Q: What surface does this 73-residue minibinder cover on its target, an OmpH family outer membrane protein from Saprospiraceae?

The target sequence is MKKLLAGLAISATLMLTLVGQTTAQSTAIINIADVLENMQDYKNAQAQLDKLAEQWQQEINAEFEKIKAMYNKYNAEEVLLSETERKAREDAIVQREKEVREMQKLRFGPEGDLFQKRQQLVEPIQDKVYNAIQEYAALHNIDIILDKSSSAGLIYSNDKYDKTEDIKRKLNIK

The starting binder is SAELKIRIFKFIMEQEFQQLLQAFRKQFKKESKGGGEEAEELLEQIMETLKESFNSMLEEVVQKMKEKMEEQQ

Co-folded model of the target and the binder:
């Protein structure tokens, strides 16, 4: 009886130590913003978006300069105009103001051309990063991944949990 | 009419201020190259302060314009 009880106690202790060793939760920390900023296709997408935004802003500024010229001319000539001519000039300027505001809304407004172009160019790159992270997590049996760049409550993490460079290597090996 | 002139004046002042902000942002980024996230936060704080100051000044100017037009009647 004493030998049987000792065997059961040893077996139970071994099972508890094995359970303790196999129940560790695997967590990784990844700086997704840092990954994206180092990808050449992300850099190229940002450069293209910046160029489009600059071009569209220049077009809007050119139209605004025309409105300033109309207003300056109106102010200089106003005393020589009839009331009917003053109203016609003012209405023309207001109409062009409306057109410029619509141009601004079309290009830079919510769900405007820049927003749509950003989705078109950036979304596939973000998907590439998320797929690489999912593959990495599956290969390394990682249960939880936190984005260091967006996790406001993350005050401290041991560097051994940071897998940002592993993800960069997975994406940038070629 | 006075109302239309005030509208056009506000539009022009707003657009010229936006051009000034764009020039300031461009120069700030050029001068703070390599400043990182702290420089961007400072820039956004400065930009917001400038916008608030401009809006307050514009409201005062417009109110004075309305008062002068009423006095001349």
């Amino acid at each position: 009886m004493k030998k049987l009880l000792a065997g059961l106690a040893i077996s139970a202790t071994l099972m508890l130590t094995l359970v303790g060793q196999t129940t560790a939760q695997s967590t990784a920390i990844i700086n997704i913003a840092d990954v994206l900023e180092n990808m050449q296709d992300y850099k190229n997408a940002q450069a293209q978006l910046d160029k489009l935004a600059e071009q569209w802003q220049q077009e809007i500024n050119a139209e605004f300069e025309k409105i300033k010229a109309m207003y300056n001319k109106y102010n200089a000539e106003e005393v020589l105009l009839s009331e009917t001519e003053r109203k016609a000039r003012e209405d023309a300027i207001v109409q062009r103001e409306k057109e410029v505001r619509e141009m601004q809304k079309l290009r830079f407004g919510p769900e405007g051309d820049l927003f749509q172009k950003r989705q078109q160019l950036v979304e596939p790159i973000q998907d590439k990063v998320y797929n690489a992270i999912q593959e990495y997590a599956a290969l390394h049996n990682i249960d939880i991944i936190l984005d260091k760049s967006s996790s406001a409550g993350l005050i401290y993490s041991n560097d051994k949990y940071d897998k940002t460079e592993d993800i960069k290597r997975k994406l940038n090996i070629k | 009419s006075a109302e239309l002139k005030i509208r056009i004046f506000k539009f022009i002042m707003e657009q010229e201020f936006q051009q000034l902000l764009q020039a300031f942002r461009k120069q700030f980024k050029k001068e703070s190259k390599g400043g990182g996230e702290e420089a961007e936060e400072l820039l956004e704080q400065i930009m917001e302060t400038l916008k608030e100051s401009f809006n307050s000044m514009l409201e005062e100017v417009v109110q004075k314009m309305k008062e002068k037009m009423e006095e001349q009647q």

A: It covers a mostly helical surface, where the target's Phe64, Ile67, Tyr71, Tyr74, Ile93, Val94 and Val100 lie among charged residues such as Lys68, Glu90, Glu97 and Arg101. The binder's first helix makes most of the starting contacts. Every structure and outcome here is computed, and none has been checked by experiment.

Q: What do the binder mutations p.Glu16Ser and p.Gln22Ala do together?

A: The variant is about as good a predicted binder as the start, which remains the running best. Ser16 gives up the salt bridge to the target's Lys68 and most contact with Phe64, while Ala22 no longer reaches Gln57. Those contacts appear dispensable.

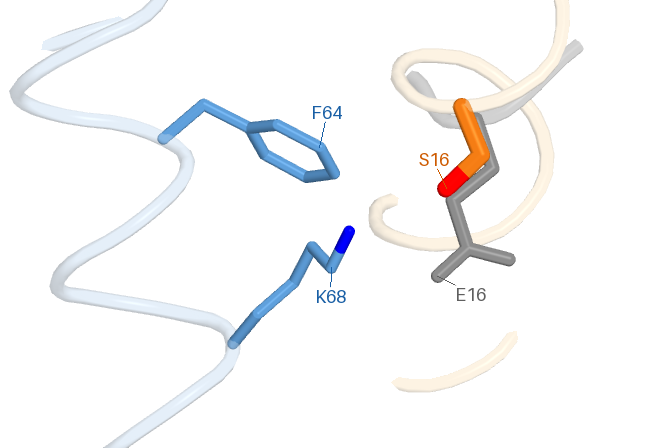
p.Glu16Ser beside the target's Phe64 and Lys68, with the old side chain gray, the new one orange and target residues blue. Each close-up shows one of several predicted models, with close polar atoms joined by dashes; some don't hold up in repeat predictions, and the text doesn't count them.

Q: And p.Ile12Trp, in the first helix?

A: Predicted binding is essentially unchanged, so it is not kept. Ile12 rests against the target's Phe64, Lys68 and Tyr71, whereas the bulkier tryptophan meets only the first two. The binder shifts, gaining contacts such as its Leu4 with Tyr74 and losing others, including its Lys5 salt bridge to Glu78. The changes may cancel out.

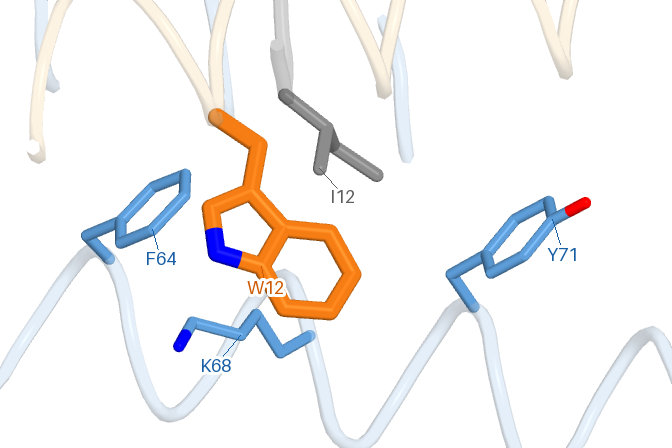
p.Ile12Trp with the target's Phe64, Lys68 and Tyr71.

Q: What about p.Arg7Gly with p.Phe11Arg?

A: This is a far poorer predicted binder, with no reliable placement on the target. In the start, Arg7 pairs with the target's Glu97, and Phe11 nestles among Phe64, Ile67, Glu97, Val100 and Arg101. A charge in that largely greasy pocket is probably costly, but glycine also removes a salt bridge and can weaken the helix.

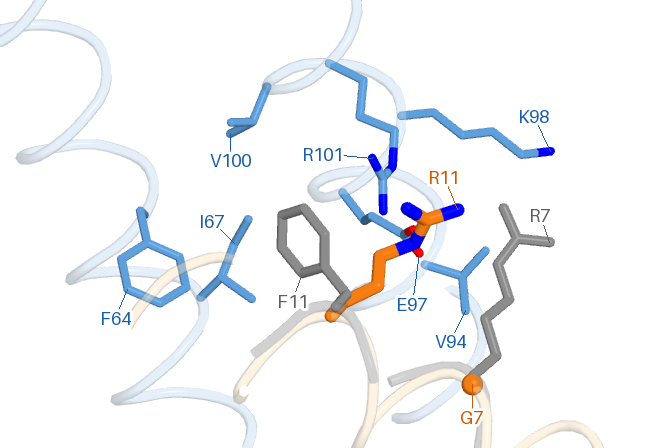
p.Phe11Arg and p.Arg7Gly laid onto the earlier pose, near the target's Phe64, Ile67, Glu97, Val100 and Arg101.

Q: How does p.Gln22Ser fare alone?

A: It is neither a better nor a poorer predicted binder, and the start stays. Serine loses the contact with the target's Gln57, again suggesting that glutamine contributes little here.

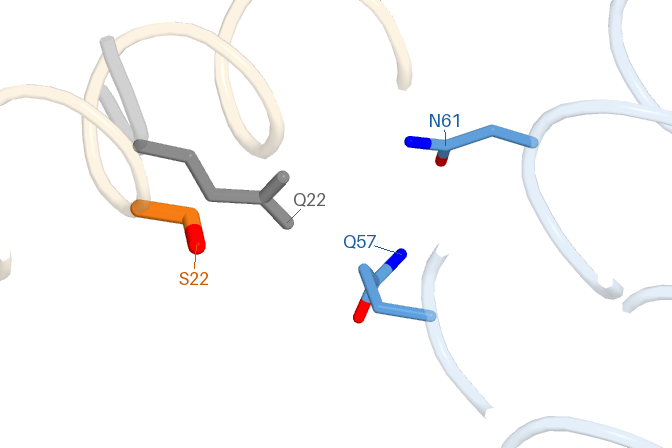
p.Gln22Ser near the target's Gln57 and Asn61.

Q: Suppose p.Ser1Asp, p.Phe11Gly and p.Gln22Ala are combined?

A: A much poorer predicted binder results, and its position is uncertain. Glycine strips away the ring that fills the pocket by the target's Phe64 and Val100. Ala22 was tolerated earlier, which points toward position 11, although Asp1 could also be repelled by the target's Glu90, the partner of Ser1's backbone.

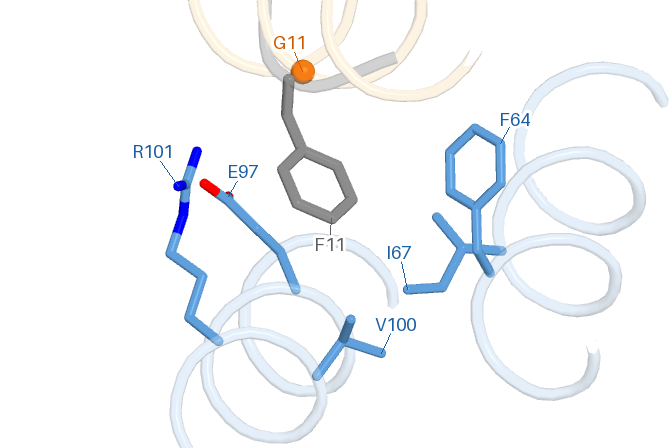
p.Phe11Gly laid onto the earlier pose, among the target's Phe64, Ile67, Glu97, Val100 and Arg101.

Q: What does p.Glu38Lys do in the second helix?

A: It leaves an equally good predicted binder and is not adopted. Neither side chain holds a steady contact with the target, which may be why reversing the charge matters so little.

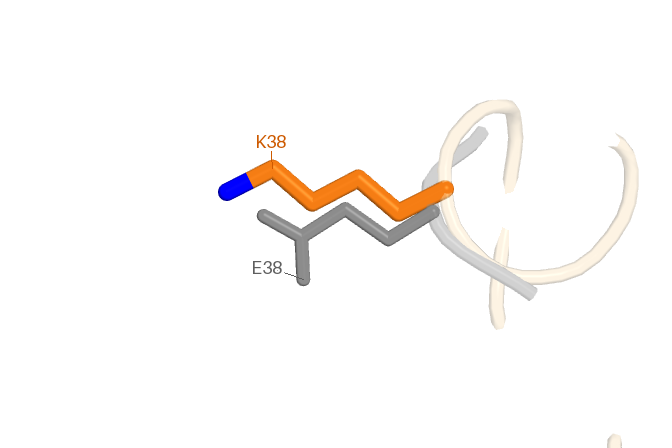
p.Glu38Lys, with the old binder laid onto the new pose and no target residue close enough to draw.

Q: And p.Leu4Pro, p.Arg7Thr and p.Phe11Tyr?

A: They make a far poorer predicted binder, for which no trustworthy pose emerges. Proline can distort the helix where Leu4 meets the target's Glu90, threonine cannot form the salt bridge to Glu97, and tyrosine brings a hydroxyl to the Phe11 pocket. Any of these could be responsible.

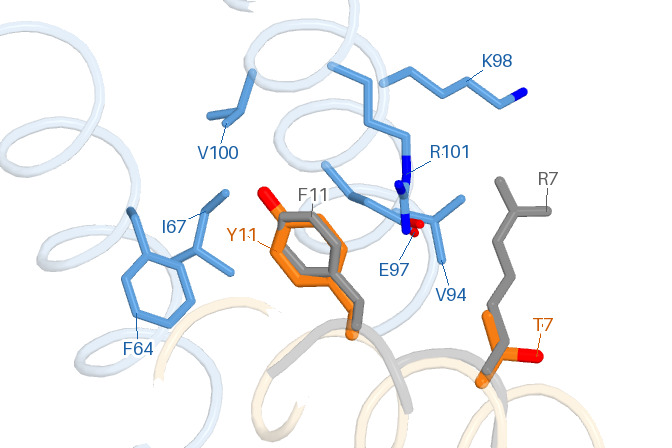
p.Phe11Tyr and p.Arg7Thr laid onto the earlier pose, near the target's Phe64, Ile67, Glu97 and Arg101.

Q: How about p.Ile12Tyr?

A: As a predicted binder it is level with the start, which stays. Of isoleucine's target partners, tyrosine retains only Phe64. The pose moves, bringing the binder's Leu4 against Tyr71 and Arg7 against Val94, but breaking the salt bridges to Glu78 and Lys68. Like tryptophan, it seems to rearrange the interface without improving it.

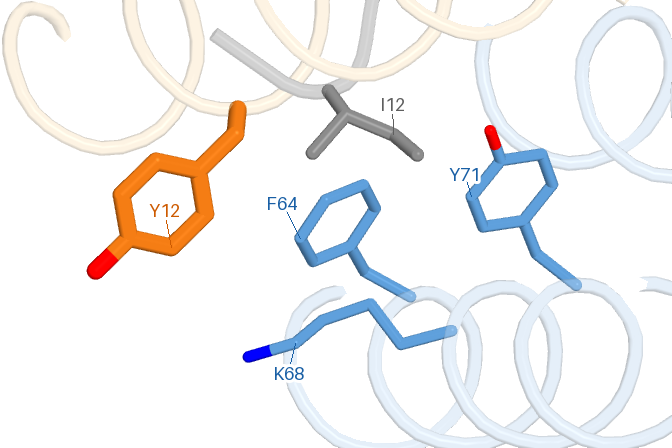
p.Ile12Tyr with the target's Phe64, Lys68 and Tyr71.

Q: What happens with p.Leu4Ile?

A: This gives a better predicted binder and becomes the running best. Both isomers lie against the target's Glu90 near the start of the binder's first helix, so the contacts do not explain the gain.

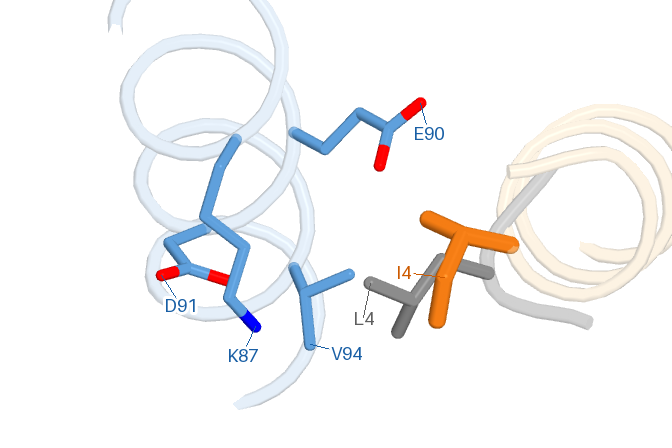
p.Leu4Ile near the target's Lys87, Glu90, Asp91 and Val94.

Q: And adding p.Gln22Phe to that?

A: The variant is a better predicted binder, so Phe22 is carried forward. Glutamine touches and hydrogen-bonds to the target's Gln57, while the ring spreads across Ala53, Glu54 and Gln57. The binder's Gln19 also gains contact with Asn61, and its Lys26 pairs with Glu54. Since alanine and serine made no difference here, the benefit plausibly comes from covering more surface.

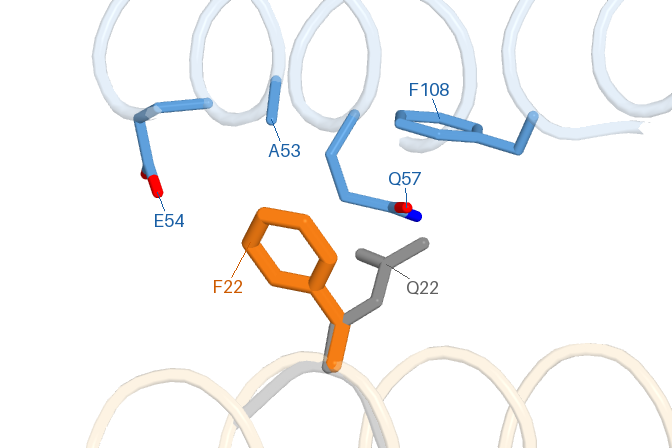
p.Gln22Phe, with the old binder laid onto the new pose, by the target's Ala53, Glu54, Gln57 and Phe108.

Q: What does p.Ser1Lys do at the binder's tip?

A: It yields a poorer predicted binder and is dropped. Ser1 makes a backbone hydrogen bond to the target's Glu90, which Lys1 only grazes. Losing that bond may be the cost, and the opposite charges form no salt bridge to replace it.

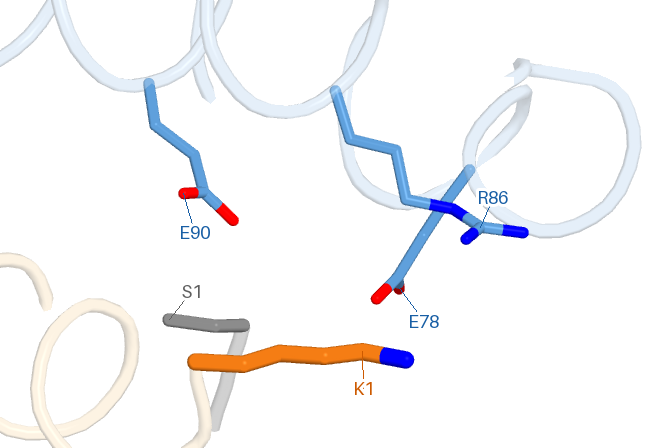
p.Ser1Lys near the target's Glu78, Arg86 and Glu90.

Q: What about p.Ile4His, p.Gln15Val and p.Gly34Tyr?

A: Together they give a far poorer predicted binder. His4 keeps contact with the target's Glu90 and adds a hydrogen bond. Val15 still meets Phe64 but loses the hydrogen bond to Gln104, and the binder's Ile12 leaves Lys68. In the loop, Tyr34 only brushes the target's Glu37, as glycine did. The lost bond, valine's weak helix preference or a stiffer loop could each contribute.

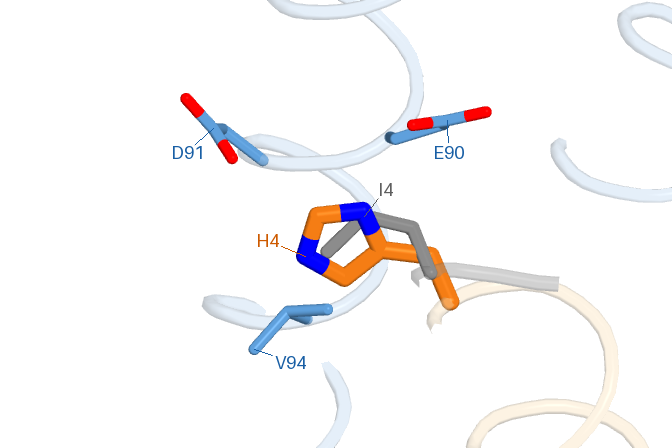
p.Ile4His near the target's Glu90, Asp91 and Val94.

Q: How do p.Ile12Phe, p.Glu16Leu and p.Gln18Asn fare?

A: The result is a better predicted binder, and all three enter the running best. Unlike tryptophan or tyrosine, Phe12 keeps the target's Phe64, Lys68 and Tyr71 all in contact. Leu16 gives up the Lys68 salt bridge and hardly meets Phe64, which the binder's Gln19 also leaves. Position 18 stays marginal, near Gln104. A well-fitting ring is a reasonable explanation, but no variant isolates it.

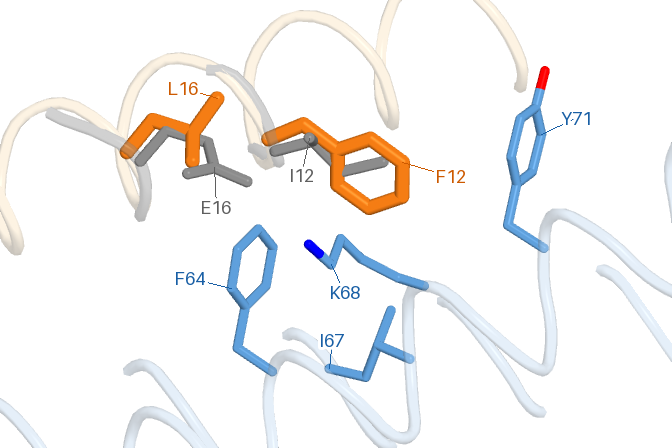
p.Ile12Phe and p.Glu16Leu with the target's Phe64, Ile67, Lys68 and Tyr71.

Q: And p.Phe11Ile by itself?

A: That is a poorer predicted binder, so Phe11 stays. Isoleucine still touches the target's Phe64 and Glu97 but misses Ile67, Val100 and Arg101. The binder's Lys5, Ile8 and Phe12 also lose their respective contacts with Glu78, Ile93 and Phe64. Hydrophobicity alone seems insufficient, and the ring's reach may help seat the whole helix.

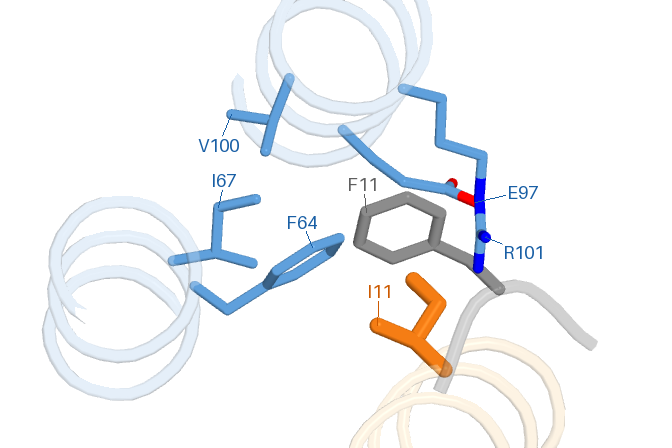
p.Phe11Ile among the target's Phe64, Ile67, Glu97, Val100 and Arg101.

Q: What does p.Ile8Val change?

A: It is a comparable predicted binder, and Ile8 is retained. One carbon shorter, valine keeps the target's Tyr71 but loses Ile93, apparently a tolerable trim.

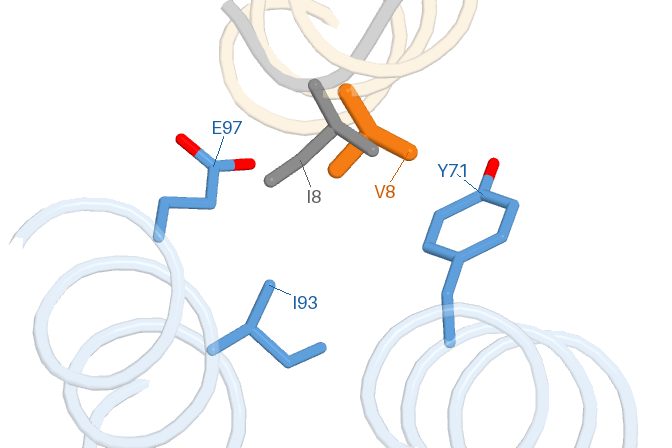
p.Ile8Val near the target's Tyr71, Ile93 and Glu97.

Q: What about p.Ile4Phe with p.Glu14Gln?

A: The pair makes a better predicted binder and joins the running best. Where Ile4 meets just the target's Glu90, Phe4 also reaches Tyr71, Tyr74, Ile93 and Val94, an aromatic and aliphatic patch suited to a ring. Gln14 replaces a salt bridge to Arg101 with a hydrogen bond. In the second helix, the binder's Glu37 gains contacts with the target's Tyr42 and Arg118. The broader packing of Phe4 is the likeliest cause, though the mutations come together.

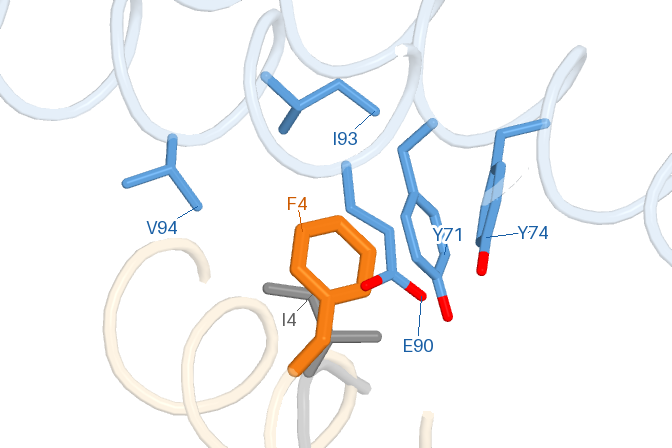
p.Ile4Phe among the target's Tyr71, Tyr74, Glu90, Ile93 and Val94.

Q: And p.Phe4Leu, p.Gln14Glu and p.Phe22Gln, which restore starting residues?

A: This variant is a much poorer predicted binder. Leu4 holds only the target's Tyr74 and Glu90. Gln22 keeps Gln57 but lacks the ring's contacts with Ala53, Glu54 and Phe108. The binder's second helix also loses packing against Tyr42, Val122 and Ser150. Glu14 regains its salt bridge to Arg101, but that seems unable to make up for both rings.

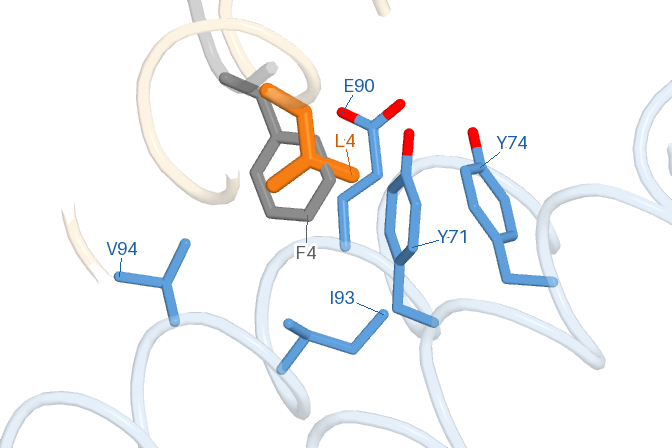
p.Phe4Leu with the target's Tyr71, Tyr74, Glu90, Ile93 and Val94.

Q: How does p.Gln14Glu fare with p.Gln15Met?

A: It is about an equal predicted binder, leaving the running best unchanged. Glu14 pairs with the target's Arg101, and Met15 trades the Gln104 hydrogen bond for packing against Val100 and Gln104 while keeping Phe64. The binder's Leu16 gains Phe64 and its Asn18 bonds to Gln57, but its Glu37 loses Tyr42 and Arg118. Glu14 is tolerated here, which suggests that the previous drop owes more to the missing rings.

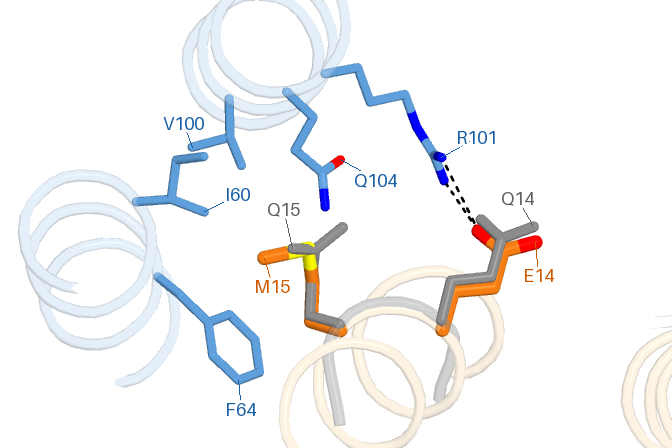
p.Gln15Met and p.Gln14Glu near the target's Ile60, Phe64, Val100, Arg101 and Gln104.

Q: Which design is best overall?

A: It carries p.Leu4Phe, p.Ile12Phe, p.Glu14Gln, p.Glu16Leu, p.Gln18Asn and p.Gln22Phe relative to the start. It is a far better predicted binder, with a confidently modelled interface.

Its sequence is SAEFKIRIFKFFMQQLFNQLLFAFRKQFKKESKGGGEEAEELLEQIMETLKESFNSMLEEVVQKMKEKMEEQQ

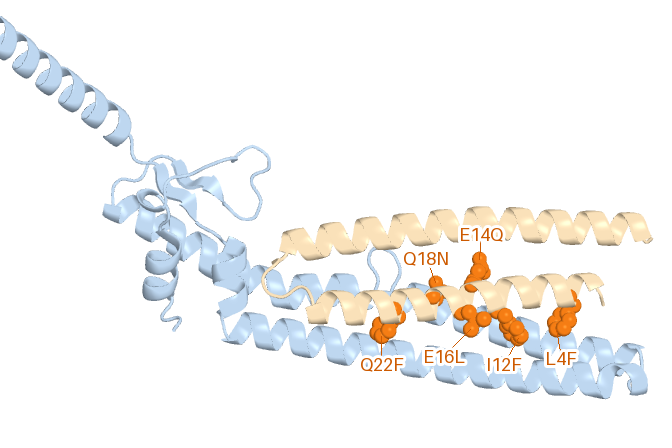
The final complex, with the target pale blue, the binder pale orange and side chains that differ from the start as orange spheres.

Q: What does this target want from a binder?

A: The predictions favor phenylalanines spaced along one helix. Binder Phe4 covers the target's patch around Tyr71, Tyr74 and Ile93, Phe11 fills the pocket by Phe64, Ile67 and Val100, Phe12 spans Phe64 to Tyr71, and Phe22 lies across Ala53, Gln57 and Phe108. Single mutations support Phe11 and Phe22, while the evidence for Phe4 and Phe12 comes from combinations. Between the rings, position 8 accepts isoleucine or valine.

Polar contacts border this core, with binder Ser1 bonded to the target's Glu90, Lys5 paired with Glu78 and Arg7 with Glu97. Position 14 can meet Arg101 with glutamine or glutamate, position 15 appears to accept glutamine or methionine, and the salt bridge from position 16 looks optional.

The predictions argue against replacing Phe11, putting lysine at position 1, or giving up the rings at 4 and 22 together. Tryptophan and tyrosine at 12 bring no gain, and glycine or proline in the contact helix appears only in far poorer predicted binders, always alongside other mutations.